# Shaping a minibinder for glycine cleavage system H protein

The target is a bacterial glycine cleavage system H protein.

Target sequence: MAKYKLDKSVKYGKTHEWVRIEDGVAVIGISDYAQDALSDVVYVDLPEVGDVVTAGQQAATVESVKAAEDVYAPVSGEVIEVNTALEDTPEIINERPYDAWFFKVKPTDALERELAALMDPEAYDKYVEELE

Starting binder sequence: QNYEGLSKEELKQVKILKAQIKNAAKNGEKMEEEVKFLGERLELNDPFRKAHSVLMDEYAGDPQMMEFLKRIREEAERYRRRHGRRGRHHHHR

The two are predicted to dock like this:
Amino acid sequence: MAKYKLDKSVKYGKTHEWVRIEDGVAVIGISDYAQDALSDVVYVDLPEVGDVVTAGQQAATVESVKAAEDVYAPVSGEVIEVNTALEDTPEIINERPYDAWFFKVKPTDALERELAALMDPEAYDKYVEELE
Amino acid sequence: QNYEGLSKEELKQVKILKAQIKNAAKNGEKMEEEVKFLGERLELNDPFRKAHSVLMDEYAGDPQMMEFLKRIREEAERYRRRHGRRGRHHHHR
């Protein structure tokens, strides 16, 4: 039974990042499970446009009232856009985690392989169930 | 900027601590988990200690903000008493 909201259009990493491919661009955020575990989000440290991120390496940080957590890139590439709305209103991460994207990446030729290493929504739901 | 002379990491910690202060002011009450969290950070994170020092100076005339910053320092002292002083560099580098 899904306790947390899922988005069926994304793939998930085991550290709770999601990635959605839109017109060849990778859009990245954190899952409903992740925002619930963090509690109230107060700050995000986003990458800069032009930064190169590597799948599995830290790309951002989320700060809540009780924790600071690393956000790992689910796929590799060059950051082409960051969501500056999160600098002003980070609480949208708690409210609408699948709309509150963090940054967008122009992927590398490794995209297909990197996506294949991630979980589809059904696999992620089962994975999160084990963490309860 | 008002924070010239700070490293990039120190400036980041100033922004984080200001965001935590803003959130605490909005909630107004039970900040026990937040103060414990930030107190532990104060003991373990040198850039955060610098940020805390800078904001103690900045808010010296603001009793409400000073109270929050002092509570963080008190919790850092409690953390140190419970865990002993081990130095911040014996962990991961």

Every structure and binding outcome described here is a computational prediction, and none comes from an experiment.

## Around the target's Glu63 and Lys66

Q: What does E33N do to the starting binder, our first template?

A: Predicted binding stays about the same, and the template is kept. Glu33, on the binder's second helix, only grazes the target's Lys66, so its charge may matter little. The variant cannot be placed reliably, which leaves the contacts of Asn33 unknown.

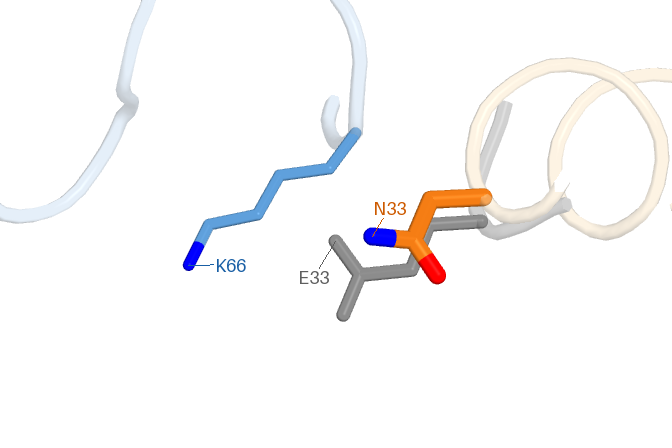
E33N beside the target's Lys66, with the old side chain in gray, the new one in orange and the target in blue. Only one of the repeated predictions is pictured each time, with dashes for its possible hydrogen bonds; only those that persist from model to model count as bonds in the text.

Q: How does I16R, on the binder's first helix, compare?

A: It is a comparable predicted binder, so Ile16 stays. Isoleucine rests against the target's Tyr43 and Glu63. Arginine keeps the tyrosine contact and forms a salt bridge with Glu63, a gain perhaps offset by the cost of pulling charged groups out of water.

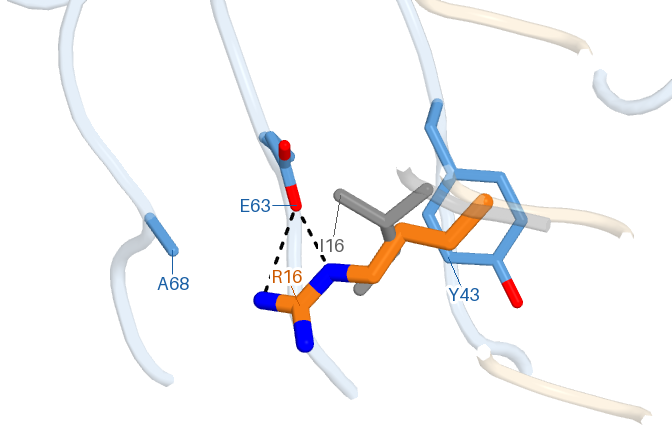
I16R with the target's Tyr43, Glu63 and Ala68.

Q: What happens with F37H, on the second helix?

A: The variant is a poorer predicted binder. The binder's Phe37 lies across the target's Glu63, Lys66, Ala67 and Ala68. A smaller, more polar ring may cover this patch less well, though the histidine variant's placement is too uncertain to tell.

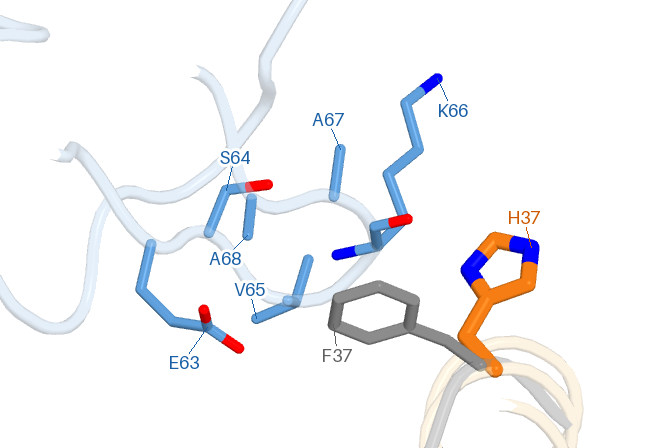
F37H laid onto the template's pose, beside target residues Glu63 to Ala68.

## The target's Val42, Tyr43 and neighboring loops

Q: What comes of N23F, on the first helix?

A: This is a far better predicted binder, and it becomes the template. The binder's Asn23 touches only Val42 of the target, while Phe23 also reaches Asp40 and Val65. The large nonpolar ring probably shields both valines from water in a way that a short amide cannot.

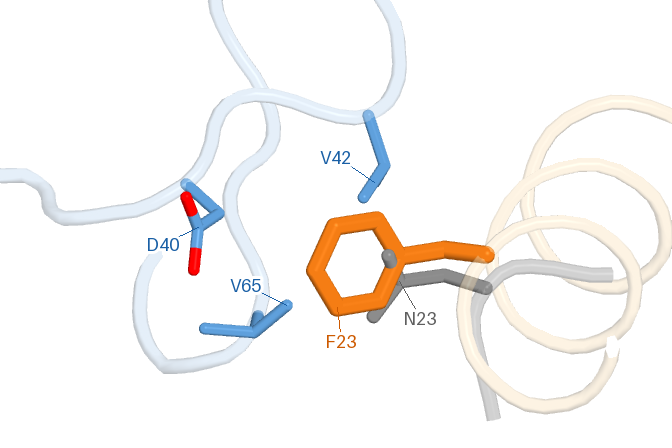
N23F with the target's Asp40, Val42 and Val65.

Q: And A24I, one position along?

A: A far poorer predicted binder results, so the mutation is dropped. Neither side chain makes steady contact with the target. Elsewhere, the binder's Ala19 leaves the target's Tyr43, and its Gln20 loses a hydrogen bond to the target's Glu63. In this template, the added bulk may shift the helix.

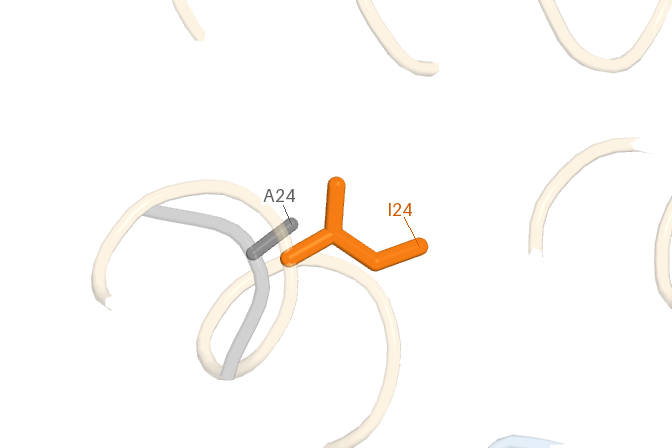
A24I, with the old binder laid onto the new pose and no target residue near enough to draw.

Q: How does the binder respond to E34D, on the second helix?

A: It becomes a much poorer predicted binder. Its Glu34 leans on the target's Val65, and the aspartate variant has no dependable placement. Aspartate holds the same charge on a shorter stalk, possibly offering too little nonpolar surface to the valine.

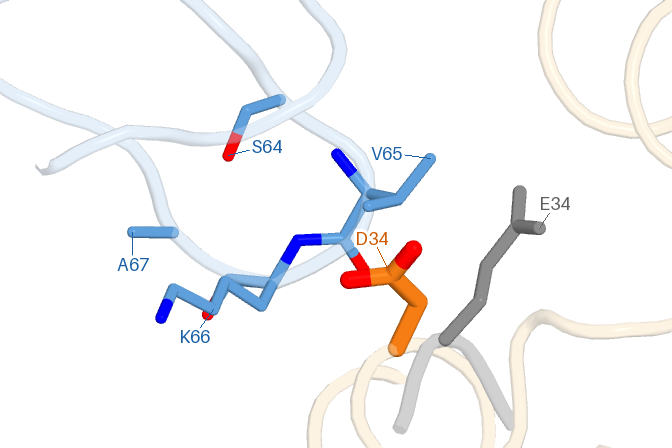
E34D laid onto the template's pose, near target residues Ser64 to Ala67.

Q: What is the effect of K15Y, on the first helix?

A: The result is a poorer predicted binder. Both lysine and tyrosine lie against the target's Tyr43, so the ring adds no new partner. Meanwhile the binder's Lys12 loses its close fit against the target's Asp45, suggesting that the ring disturbs its neighbors.

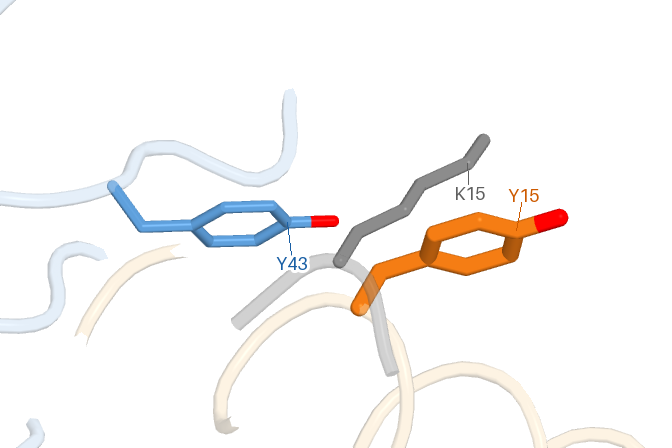
K15Y next to the target's Tyr43.

Q: What about F37Y, which adds a hydroxyl to the binder's ring?

A: Tyrosine makes a poorer predicted binder. It keeps phenylalanine's contacts in this template, with the target's Val65, Lys66 and Ala67, and adds hydrogen bonds to Glu63 and the backbone of Ala68. Those bonds may not repay the hydroxyl's lost contact with water. Together with F37H, this suggests a preference for a nonpolar ring.

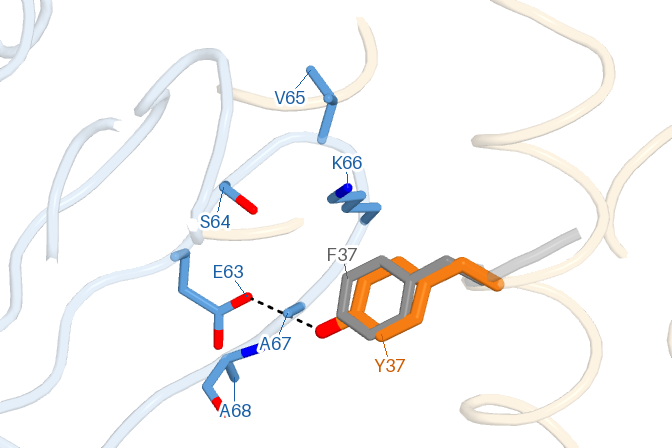
F37Y alongside target residues Glu63 to Ala68.

Q: Where does Q20I, on the first helix, leave the design?

A: It is a far poorer predicted binder. The binder's Gln20 touches the target's Val42 and hydrogen bonds to Glu63 and the Ser64 backbone. Isoleucine has no polar tip and keeps only the valine contact. The binder's Ala19 and Phe37 also part from the target's Tyr43 and Ala67, respectively, so the glutamine may help position both helices.

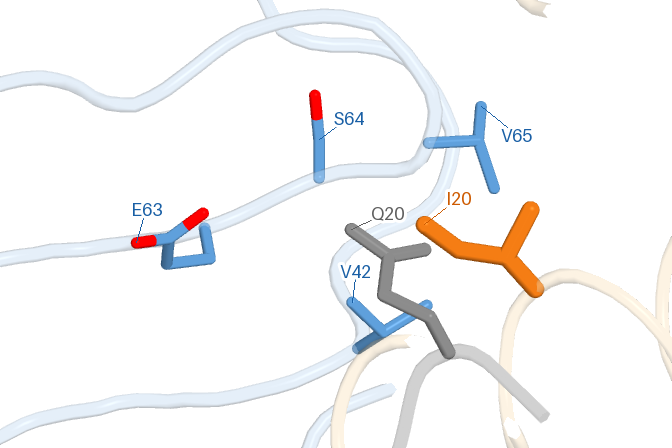
Q20I with the target's Val42, Glu63, Ser64 and Val65.

## Between the target's Asp40 and Val65

Q: How does E34A fare?

A: It yields a better predicted binder and joins N23F in the template. Where Glu34 rests on the target's Val65, alanine only brushes it, but the binder's Lys30 gains a salt bridge to the target's Asp40. Removing a nearby acid may free that lysine, which E34D would not be expected to do.

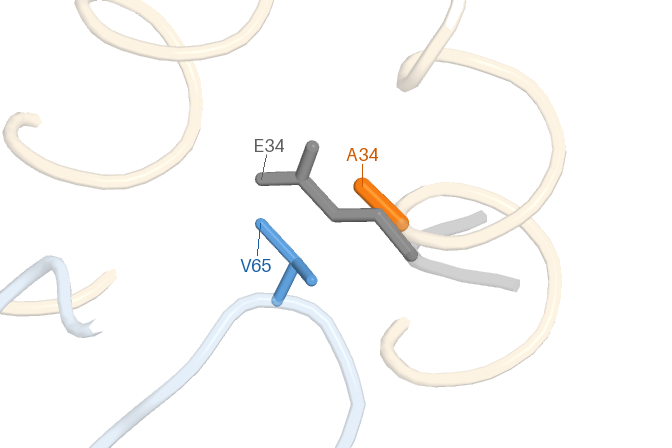
E34A beside the target's Val65.

Q: What follows from K30Q, on the second helix?

A: The design is a poorer predicted binder. The salt bridge to the target's Asp40 becomes a neutral hydrogen bond. Although the binder's Phe37 gains contacts with the target's Glu63 and Ala68, these apparently do not make up for the lost charge pairing.

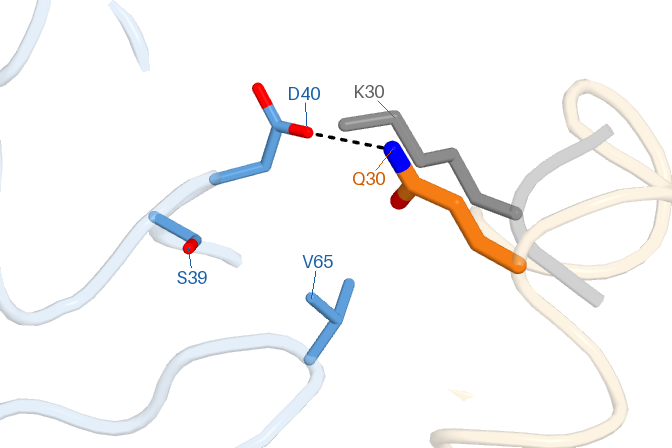
K30Q with the target's Ser39, Asp40 and Val65.

Q: What does A24I do in the N23F+E34A template?

A: Here it gives a better predicted binder and is carried forward. Ala24 has no steady target contact, whereas Ile24 lightly meets the target's Val65. The binder's Phe37 trades that valine for the target's Glu63 and Ala68. Only E34A separates this trial from the earlier A24I, so trimming binder position 34 may make room for isoleucine.

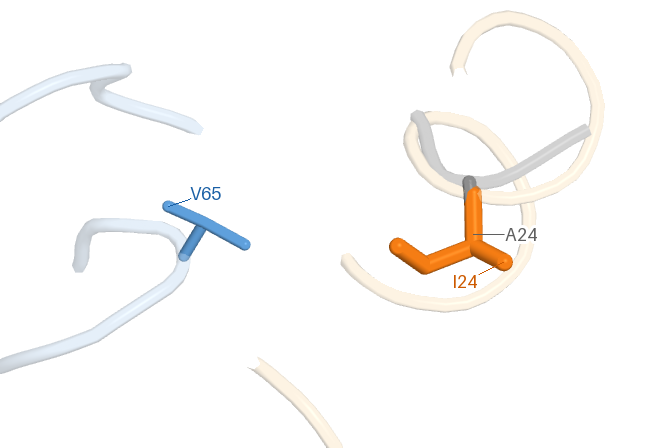
A24I near the target's Val65.

Q: With N23F+A24I+E34A as the template, how does A34V compare?

A: Valine makes it a far poorer predicted binder. It presses on the target's Val65, which alanine merely skims, and the binder's Phe37 returns to Val65 at the expense of the target's Glu63 and Ala68. A branched side chain probably crowds this spot, where alanine fares best of the residues tried.

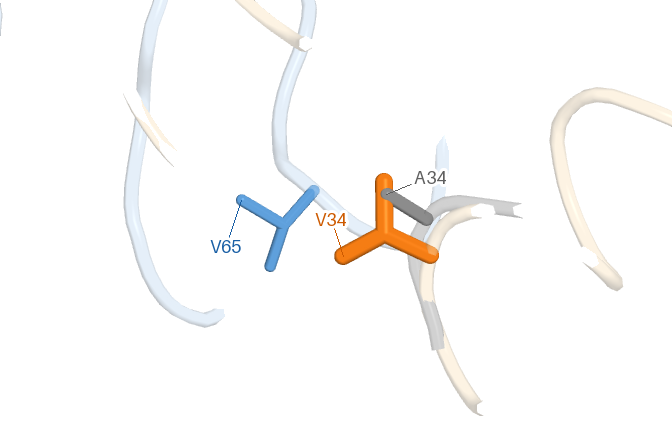
A34V and the target's Val65.

## The target's charged side chains

Q: What does L38K, on the second helix, bring?

A: The outcome is a much poorer predicted binder. The binder's Leu38 hardly reaches the target's Glu63, while lysine forms a salt bridge with it. Other contacts appear, including a bridge from the binder's Lys26 to the target's Glu91. However, the binder's Ile16 leaves Glu63, and its Gln20 loses the bond to the target's Ser64 backbone. The new charge pairs seem to displace more useful contacts.

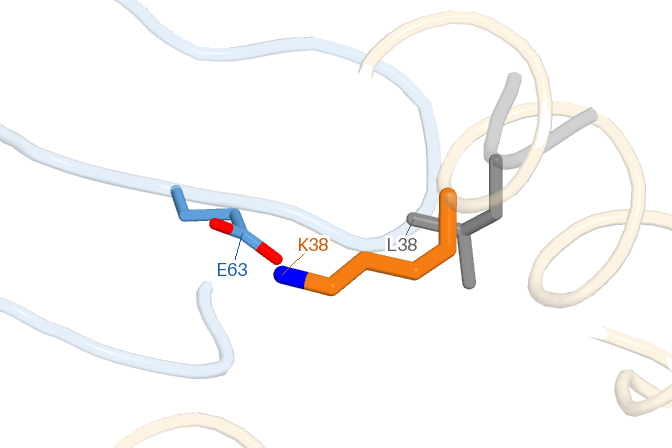
L38K with the target's Glu63.

Q: What happens when E33K reverses a charge on the binder?

A: This variant is a far poorer predicted binder. Both side chains lie against the target's Lys66, but lysine puts like charges together, making repulsion a likely cause. The binder's Phe37 also slips from the target's Glu63 and Ala68 toward Val65.

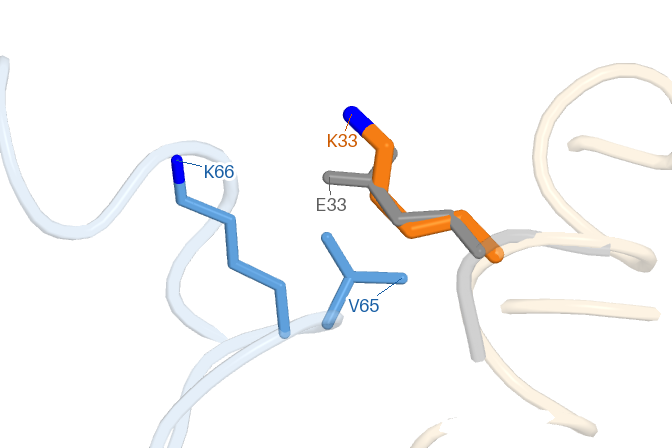
E33K beside the target's Val65 and Lys66.

Q: How does K30Y turn out?

A: It produces a poorer predicted binder. Tyrosine gives up the salt bridge to the target's Asp40 and finds no steady partner. Several other contacts rearrange, and the binder's Lys26 pairs with the target's Glu91, seemingly without covering the loss.

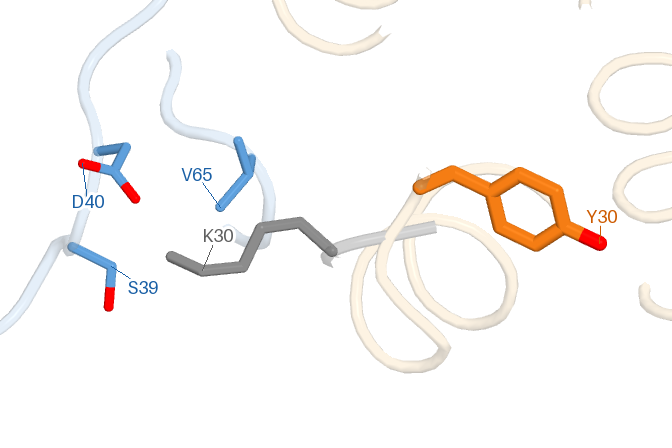
K30Y near the target's Ser39, Asp40 and Val65.

Q: What about K12Q, on the first helix?

A: It is neither a better nor a poorer predicted binder, and Lys12 remains. Lysine lies against the target's Asp45 and forms a salt bridge with it. Glutamine offers a hydrogen bond instead, which appears to be enough here.

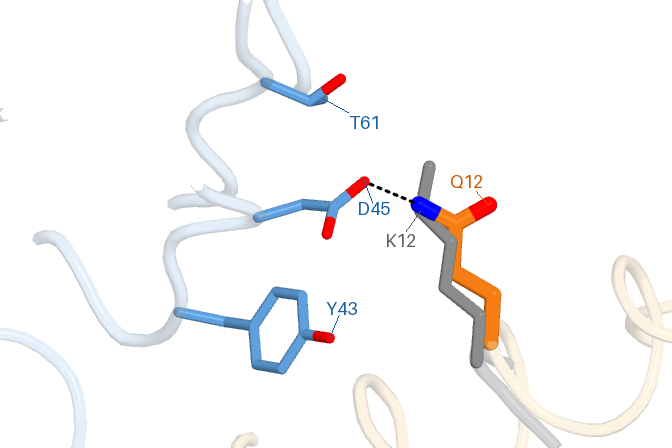
K12Q with the target's Tyr43, Asp45 and Thr61.

Q: What is the result of K30N?

A: Asparagine gives a far poorer predicted binder. Short and neutral, it replaces the salt bridge with faint contacts to the target's Asp40 and Val65. Every replacement at binder position 30 points to a need for lysine's charge and reach, though the contacts do not explain why asparagine costs more than tyrosine.

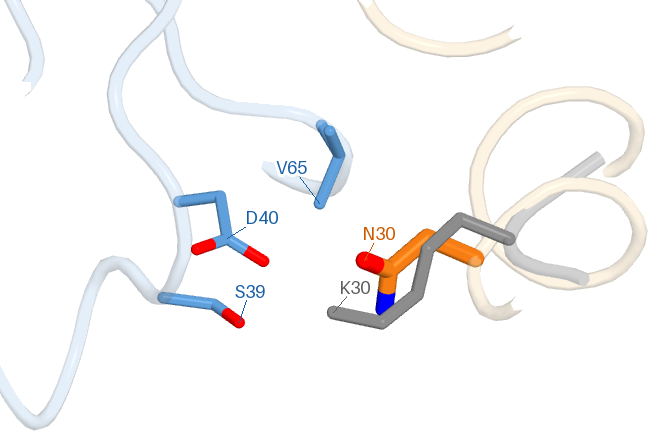
K30N alongside the target's Ser39, Asp40 and Val65.

Q: How does E33D compare with the template?

A: The two are similar predicted binders, so Glu33 stays. Glutamate rests against the target's Lys66, while the shorter aspartate just grazes Val65 and Lys66, and the binder's Phe37 loses touch with the target's Glu63. Given E33N and E33K, avoiding positive charge seems to matter more here than close contact.

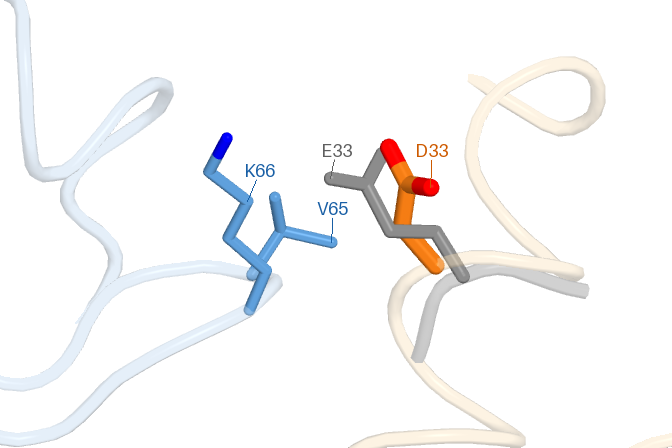
E33D next to the target's Val65 and Lys66.

## The interface as a whole

The best design overall carries N23F+A24I+E34A. It is a far better predicted binder than the start, and its interface is modelled with confidence.

Final binder sequence: QNYEGLSKEELKQVKILKAQIKFIAKNGEKMEEAVKFLGERLELNDPFRKAHSVLMDEYAGDPQMMEFLKRIREEAERYRRRHGRRGRHHHHR

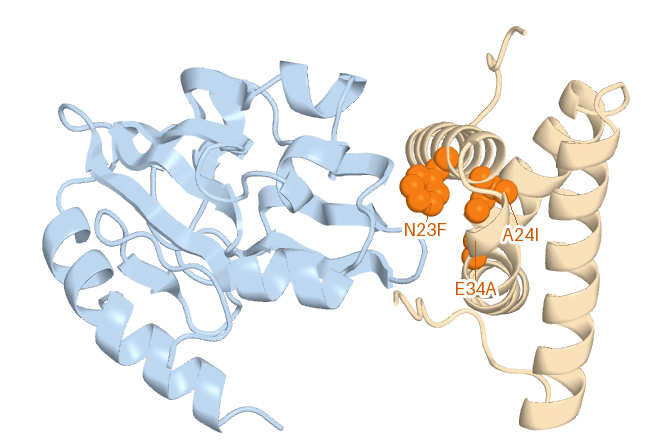
The final complex, with the target in pale blue, the binder in pale orange and the side chains of N23F+A24I+E34A as orange spheres.

The predictions favor two nonpolar rings on the binder: Phe23 over the target's Asp40, Val42 and Val65, and Phe37 across its Glu63 and Lys66 to Ala68. They also favor two polar anchors, with the binder's Gln20 hydrogen bonded to the target's Ser64 backbone and its Lys30 paired with the target's Asp40. Binder position 34 does best as a small, uncharged alanine, and isoleucine at 24 helps only in the template that has that alanine.

Around this core, the binder's Lys15, Ile16 and Ala19 meet the target's Tyr43, and its Arg41, never varied, pairs with the target's Glu63. There is some freedom at binder positions 12 (lysine or glutamine), 16 (isoleucine or arginine) and 33 (either acid or, less certainly, asparagine).

On the binder, the predictions argue against polar rings at 37, tyrosine at 15, a nonpolar replacement at 20, neutral residues at 30, acids or valine at 34, and lysine at 33 or 38. An extra hydrogen bond or salt bridge does not by itself improve predicted binding to this target, so each should be weighed against the contacts it disturbs.